# Mutating a nanobody against a DUF6922 domain-containing protein

The target was a DUF6922 domain-containing protein from Chloroflexota.

Target sequence: MRDEASDAEIPISTCWLFPEYNFDLMTAEEFFPVIVERILNRGSWAEIRWLLNRYERERIAAWVQRHGYRRLDKRALHYWCWMLGIQAVHKPPWEIESQAIQ

Starting nanobody, numbered sequentially along the chain: QVQLQESGGGLVQAGGSLRLSCAGSGRTSSIIATAWFRQAPGKEREFVSSISTSGGITVYRDSVKGRFTIARDNAANAVYLQMNSLKPEDTAVYYCAAKLGMDSPPYWGQGTQVTVSS

Modelled complex:
């Protein structure tokens, strides 16, 4: 069993990032997609450090590659792709070809 | 404008250590992150490690985690890569790169050769 005297599973300082969830019922394992999205977009440096220490780099990078184009704002996407060493992210096909119409 | 100069490369036996330095000049106060990349002959340039200027966020390629340590010396305007337990597959030209804006292209150094003999 995990040591119940350990630090909180998800930093309490992040609770404001999850207004639609009951924070007391969130777990880091179960809520990985929403946690990575909110912290990479709006987290403090301390919260980002927790994120990168809590999860494997490859798992975070895979999430950014698959979902970052749609889920991260553009500046966060560019920054984290560079910081994580990601060369390309998944984009919907219509986003790539329809850019000139917009 | 930023100029970057790498140093500390060389020839070392497997299991050995090297410390690479990336010294910056110019508008170094505008740097938001610095990274090391490497390129072996016939291969694509690959990410090794990065460090943010604020917050001390570090990221490592999985194959170097636990062996390499990136650190920033703000007083010296330098970033270091301590490479321990070196393996022949670490042989490459190592480049440092600095980013001045979240969506701006990075500035690159000239590269320094690291060769690890078996």
């Amino acid at each position: 069993m995990r040591d119940e005297a350990s630090d909180a599973e998800i930093p309490i300082s992040t609770c404001w990032l999850f207004p639609e969830y009951n924070f007391d019922l969130m777990t880091a394992e179960e809520f990985f997609p929403v946690i990575v999205e909110r912290i990479l977009n709006r987290g403090s440096w301390a919260e980002i450090r927790w994120l990168l220490n809590r999860y494997e780099r490859e798992r975070i990078a895979a999430w950014v590659q698959r979902h970052g184009y749609r889920r991260l704002d553009k500046r966060a996407l560019h920054y984290w792709c560079w910081m994580l060493g990601i060369q390309a992210v998944h984009k919907p096909p219509w986003e790539i070809e329809s850019q000139a119409i917009q | 404008q930023v100029q970057l100069q790498e140093s500390g490369g060389g020839l070392v036996q497997a299991g050995g250590s090297l410390r690479l330095s990336c010294a910056g000049s110019g508008r170094t106060s505008s740097i938001i992150a610095t990274a090391w990349f490497r390129q072996a002959p016939g291969k694509e340039r690959e990410f090794v490690s990065s460090i943010s200027t604020s917050g001390g966020i570090t990221v490592y390629r999985d194959s170097v985690k636990g062996r390499f340590t990136i650190a920033r010396d703000n007083a010296a305007n330098a970033v270091y890569l301590q490479m321990n337990s070196l393996k022949p597959e670490d042989t490459a030209v190592y480049y440092c790169a600095a980013k001045l804006g979240m969506d701006s292209p990075p500035y690159w150094g000239q590269g320094t050769q690291v060769t690890v003999s078996s």

All structures and outcomes below are computed predictions, and none has been checked by experiment.

## I to W at position 57

Changing I to W at position 57 in CDR2 made the design rank far lower than the starting nanobody, the first incumbent. The binder's I57 had nestled against the target's W45, I48, R49 and M83. The mutant could not be placed reliably, perhaps because a rigid indole was too bulky for that space.

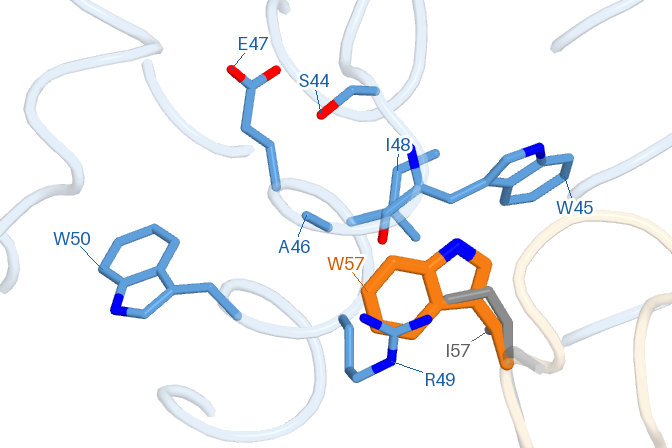
I to W at position 57, overlaid on the earlier pose near target W45, I48 and R49, with the old side chain gray, the new one orange and target residues blue. Dashes in these pictures mark polar contacts in a single prediction; the discussion ignores those that don't recur across predictions.

## G to S at position 55 and G to D at position 56

These CDR2 mutations together brought a large predicted loss. The backbone of G55 had hydrogen-bonded to the target's R49, which G56 grazed, but the mutant's pose was uncertain. Glycine permits unusual backbone angles, and the turn may have needed them at either position.

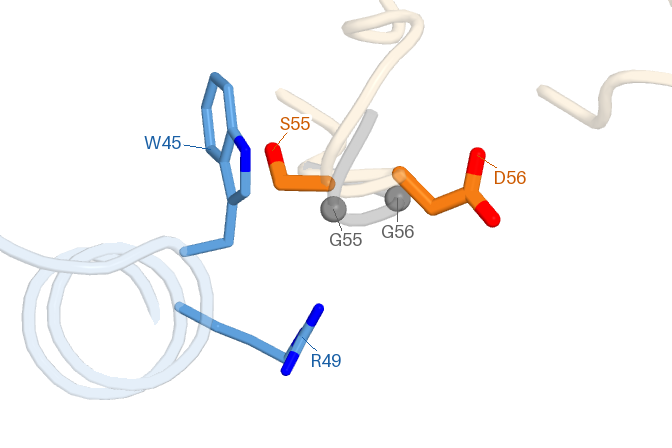
G to S at position 55 and G to D at position 56, overlaid on the earlier pose near target W45 and R49.

## T to V at position 58 and K to F at position 99

This design was a much poorer predicted binder. T58 in CDR2 had made no lasting contact, while K99 in CDR3 had lain against the target's W82. A phenyl ring might not replace lysine's flexible chain there, but with no dependable pose, neither mutation could be singled out.

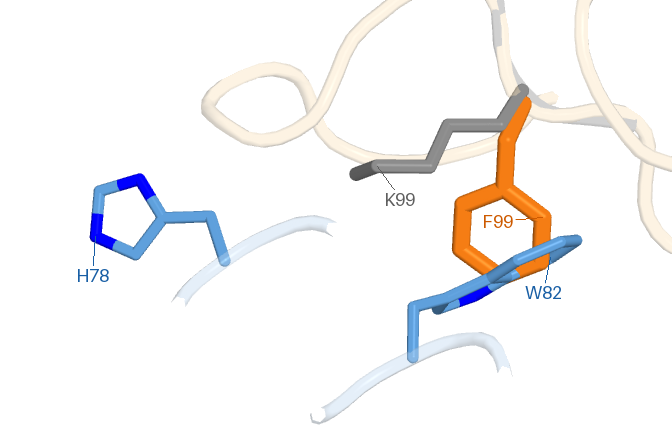
K to F at position 99, overlaid on the earlier pose near target H78 and W82.

## I to V at position 32 and D to T at position 103

The pair ranked far below the incumbent. I32 in CDR1 had rested on the target's Y79, and D103 in CDR3 had brushed its R75 and H78. No clear binding mode emerged. Shortening a hydrophobic contact or removing a negative charge near an arginine could each have contributed.

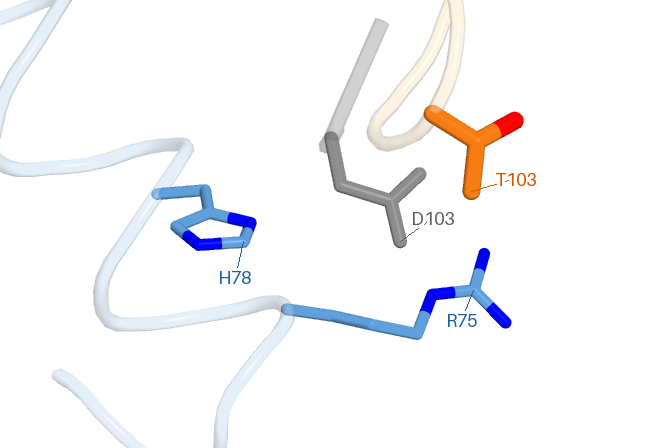
D to T at position 103, overlaid on the earlier pose near target R75 and H78.

## S to M at position 54

With this CDR2 mutation, the ranking was essentially unchanged. Methionine lay against the target's W45 as serine had, while the binder's S52 lost its contact with W45 and A33 lost its own with target W82. The longer chain apparently offered no net benefit, and the incumbent stayed.

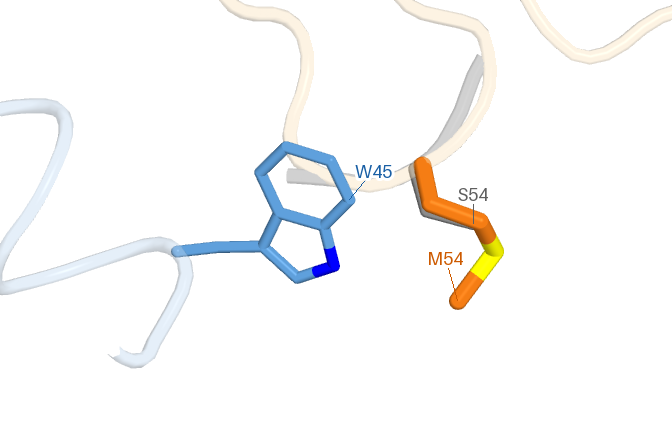
S to M at position 54, beside target W45.

## S to G at position 50

A large predicted loss followed this CDR2 mutation. S50 had touched the target's M83 and hydrogen-bonded to its backbone. Glycine has no hydroxyl to offer, and the complex could no longer be modelled with confidence, suggesting that this small polar side chain helped anchor the binder.

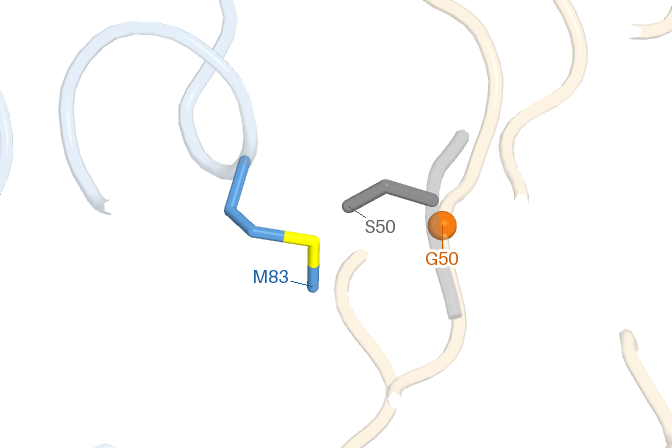
S to G at position 50, beside target M83.

## A to I at position 97

This design ranked far lower. A97, at the base of CDR3, had only skimmed the target's W82. The mutant gave no trustworthy pose, possibly because branched isoleucine crowded the tryptophan or the neighboring binder residues.

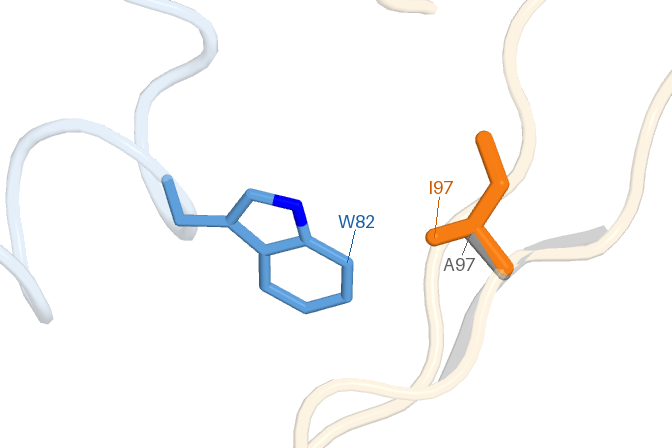
A to I at position 97, overlaid on the earlier pose near target W82.

## S to L at position 52 and A to G at position 97

Together these mutations made a better predicted binder, which became the incumbent. S52 in CDR2 had touched the target's W45, whereas leucine reached both W45 and M83, plausibly filling a hydrophobic gap. G97, like alanine, merely grazed target W82.

Nearby, the binder's I32 gained contact with target W45, and its I57 with target L52. Binder S54 left W45 and hydrogen-bonded to target R49 in place of G55, while the binder's R45 lost its backbone hydrogen bond to target Q87. This design alone could not apportion the credit.

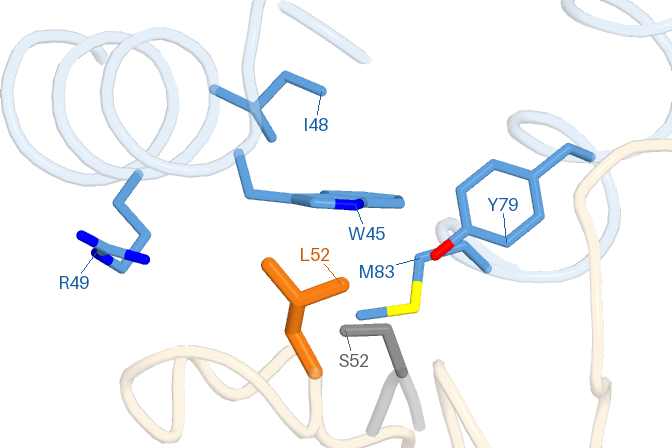
S to L at position 52, among target W45, I48, R49, Y79 and M83.

## A to G at position 33 and T to L at position 53

The design ranked higher, and both mutations were carried forward. A33 in CDR1 had by then been resting on the target's Y79, while glycine only brushed Y79, W82 and M83. The binder's I32 gained a backbone hydrogen bond to Y79, and its W108 met W82. Removing a methyl group may have let CDR1 settle closer. Neither threonine nor leucine at CDR2 position 53 held a steady contact, and the two contributions were not separated.

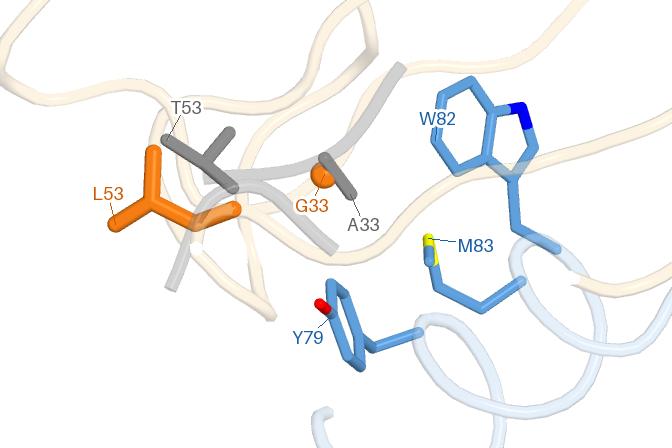
A to G at position 33 and T to L at position 53, with target Y79, W82 and M83.

## G to A at position 97

Restoring alanine gave a predicted gain and a new incumbent. Both residues scarcely reached the target's W82, and the binder's W108 lost its contact there, so the contacts did not explain the result. Alanine may have steadied the strand better than glycine without isoleucine's bulk. The reversal also suggested that L52 had driven the earlier paired gain.

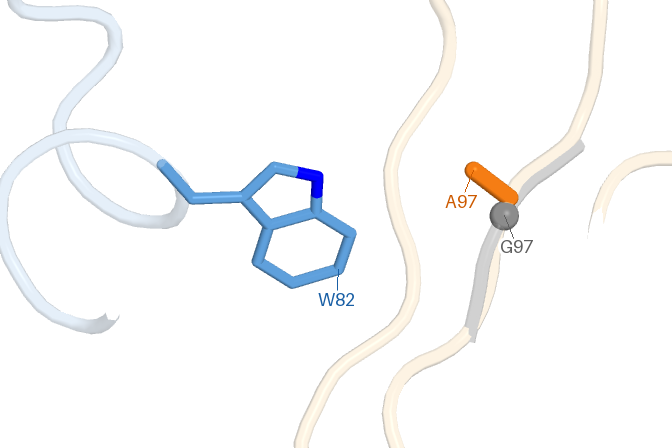
G to A at position 97, beside target W82.

## S to W at position 54

Tryptophan here made a poorer predicted binder. S54 had been only lightly touching the target's R49. W54 lay against target W45, and the binder's I57 gained contact with R49, yet these additions did not pay off. As with methionine, extra hydrophobic bulk seemed to earn nothing here.

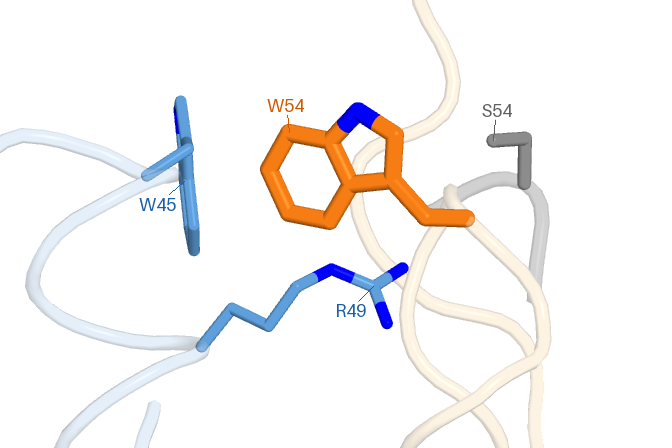
S to W at position 54, near target W45 and R49.

## G to R at position 56

This design ranked below the incumbent. G56 had no persistent target contact, and arginine only grazed the target's R57. Positive charge near a target arginine may have been unfavorable, although the earlier loss involving aspartate was also consistent with the turn simply preferring glycine.

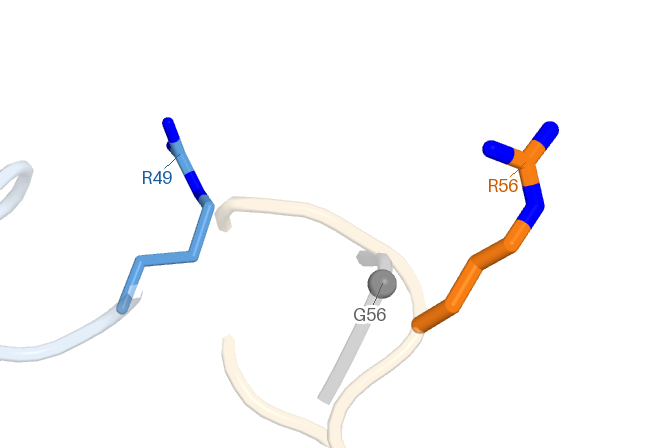
G to R at position 56, near target R49.

## L to I at position 53

The swap produced a predicted loss. L53 had brushed the target's R49 in the incumbent, whereas isoleucine made no stable contact. The binder's I57 gained contact with R49, but its I32 lost the backbone hydrogen bond to target Y79. Branching close to the backbone, which isoleucine shares with the original threonine, may have disturbed the neighboring CDR1.

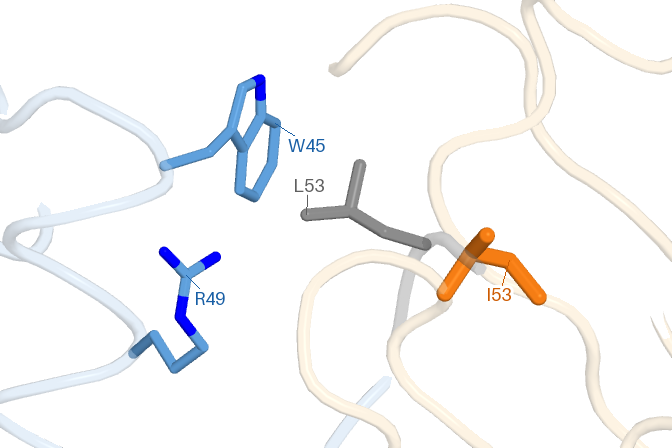
L to I at position 53, near target W45 and R49.

## I to T at position 51 and T to I at position 58

These CDR2 mutations ranked far lower. Position 51 still skimmed the target's M83, and position 58 kept the backbone hydrogen bond that the incumbent made to target R57, so the contacts offered no explanation. Position 51 typically faces into a nanobody's core, where polar threonine might have weakened support for the loop.

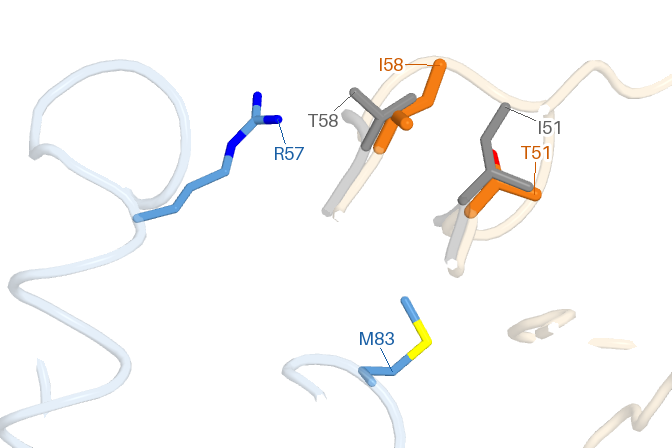
I to T at position 51 and T to I at position 58, with target R57 and M83.

## G to S at position 33 and A to Y at position 98

The result was a much poorer predicted binder. Unlike glycine, S33 hydrogen-bonded to the target's Y79 and pressed against its W82, but the binder's I32 lost its backbone bond to Y79. Y98 in CDR3, like alanine, hardly touched W82. New contacts from binder F47 to target L84 and binder I57 to target R49 did not compensate. Either larger side chain could have displaced the loops.

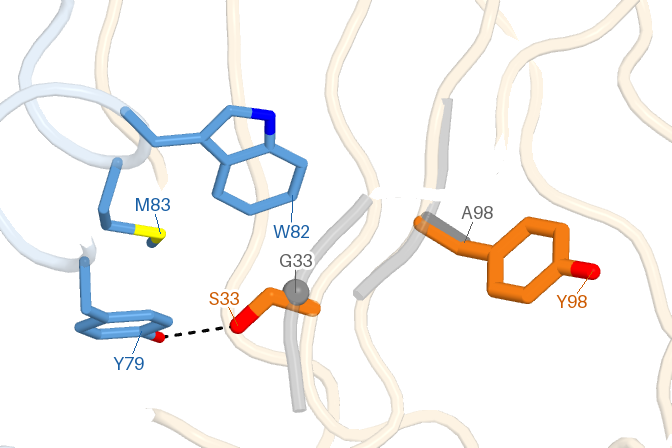
G to S at position 33 and A to Y at position 98, with target Y79, W82 and M83.

## I to V at position 32 and K to R at position 99

This pair brought a large predicted loss. V32 kept isoleucine's contacts with the target's W45 and Y79, including the backbone hydrogen bond, and R99 lay against target Y79 and W82 as lysine had. The binder's M102 even gained contact with target A76. The contacts therefore left the loss unexplained, though both designs containing V32 had fared badly.

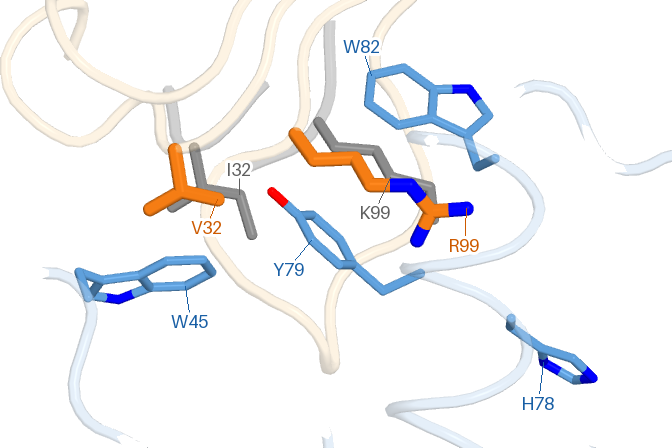
I to V at position 32 and K to R at position 99, with target W45, H78, Y79 and W82.

## The final design and what the target wants

The best design carried A to G at position 33, S to L at position 52 and T to L at position 53, with A97 restored. It ranked far higher than the start, and its interface was predicted with confidence.

Final sequence: QVQLQESGGGLVQAGGSLRLSCAGSGRTSSIIGTAWFRQAPGKEREFVSSILLSGGITVYRDSVKGRFTIARDNAANAVYLQMNSLKPEDTAVYYCAAKLGMDSPPYWGQGTQVTVSS

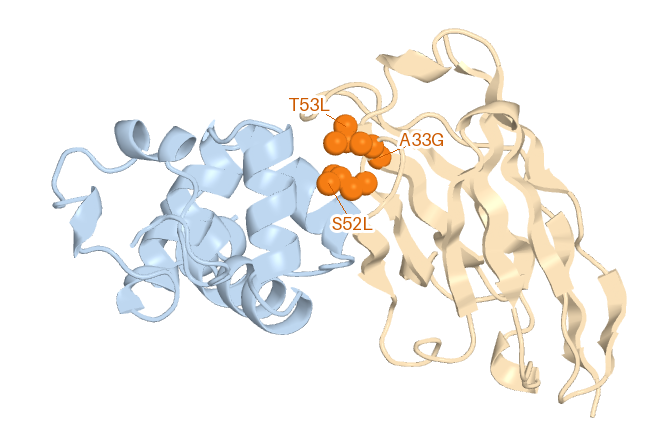
The final complex, with the target pale blue, the binder pale orange and side chains that differ from the start as orange spheres.

The predictions favored close hydrophobic packing on the target's helices. Target W82 was surrounded by the binder's A35, F37, K99 and P106. Target W45 and Y79 met binder I32 and M102, while binder L52 spanned target W45 and M83. Binder I57 rested on target L52 and R57, and binder V59 on target L84.

Among polar contacts, the predictions favored a small hydroxyl at binder position 50 for the backbone of target M83. The final model also used backbone hydrogen bonds from binder I32, G55 and T58 to target Y79, R49 and R57, respectively, and a salt bridge from binder K65 to target E58.

On the binder, the predictions favored medium aliphatic side chains at 52 and 57, leucine over isoleucine at 53, glycine at 56 and alanine at 97. Keeping I32, G33, I51, G55 and K99 also looked preferable, though that evidence came only from paired mutations. They argued against tryptophan at 54 or 57, arginine at 56, isoleucine at 97 and loss of the hydroxyl at 50.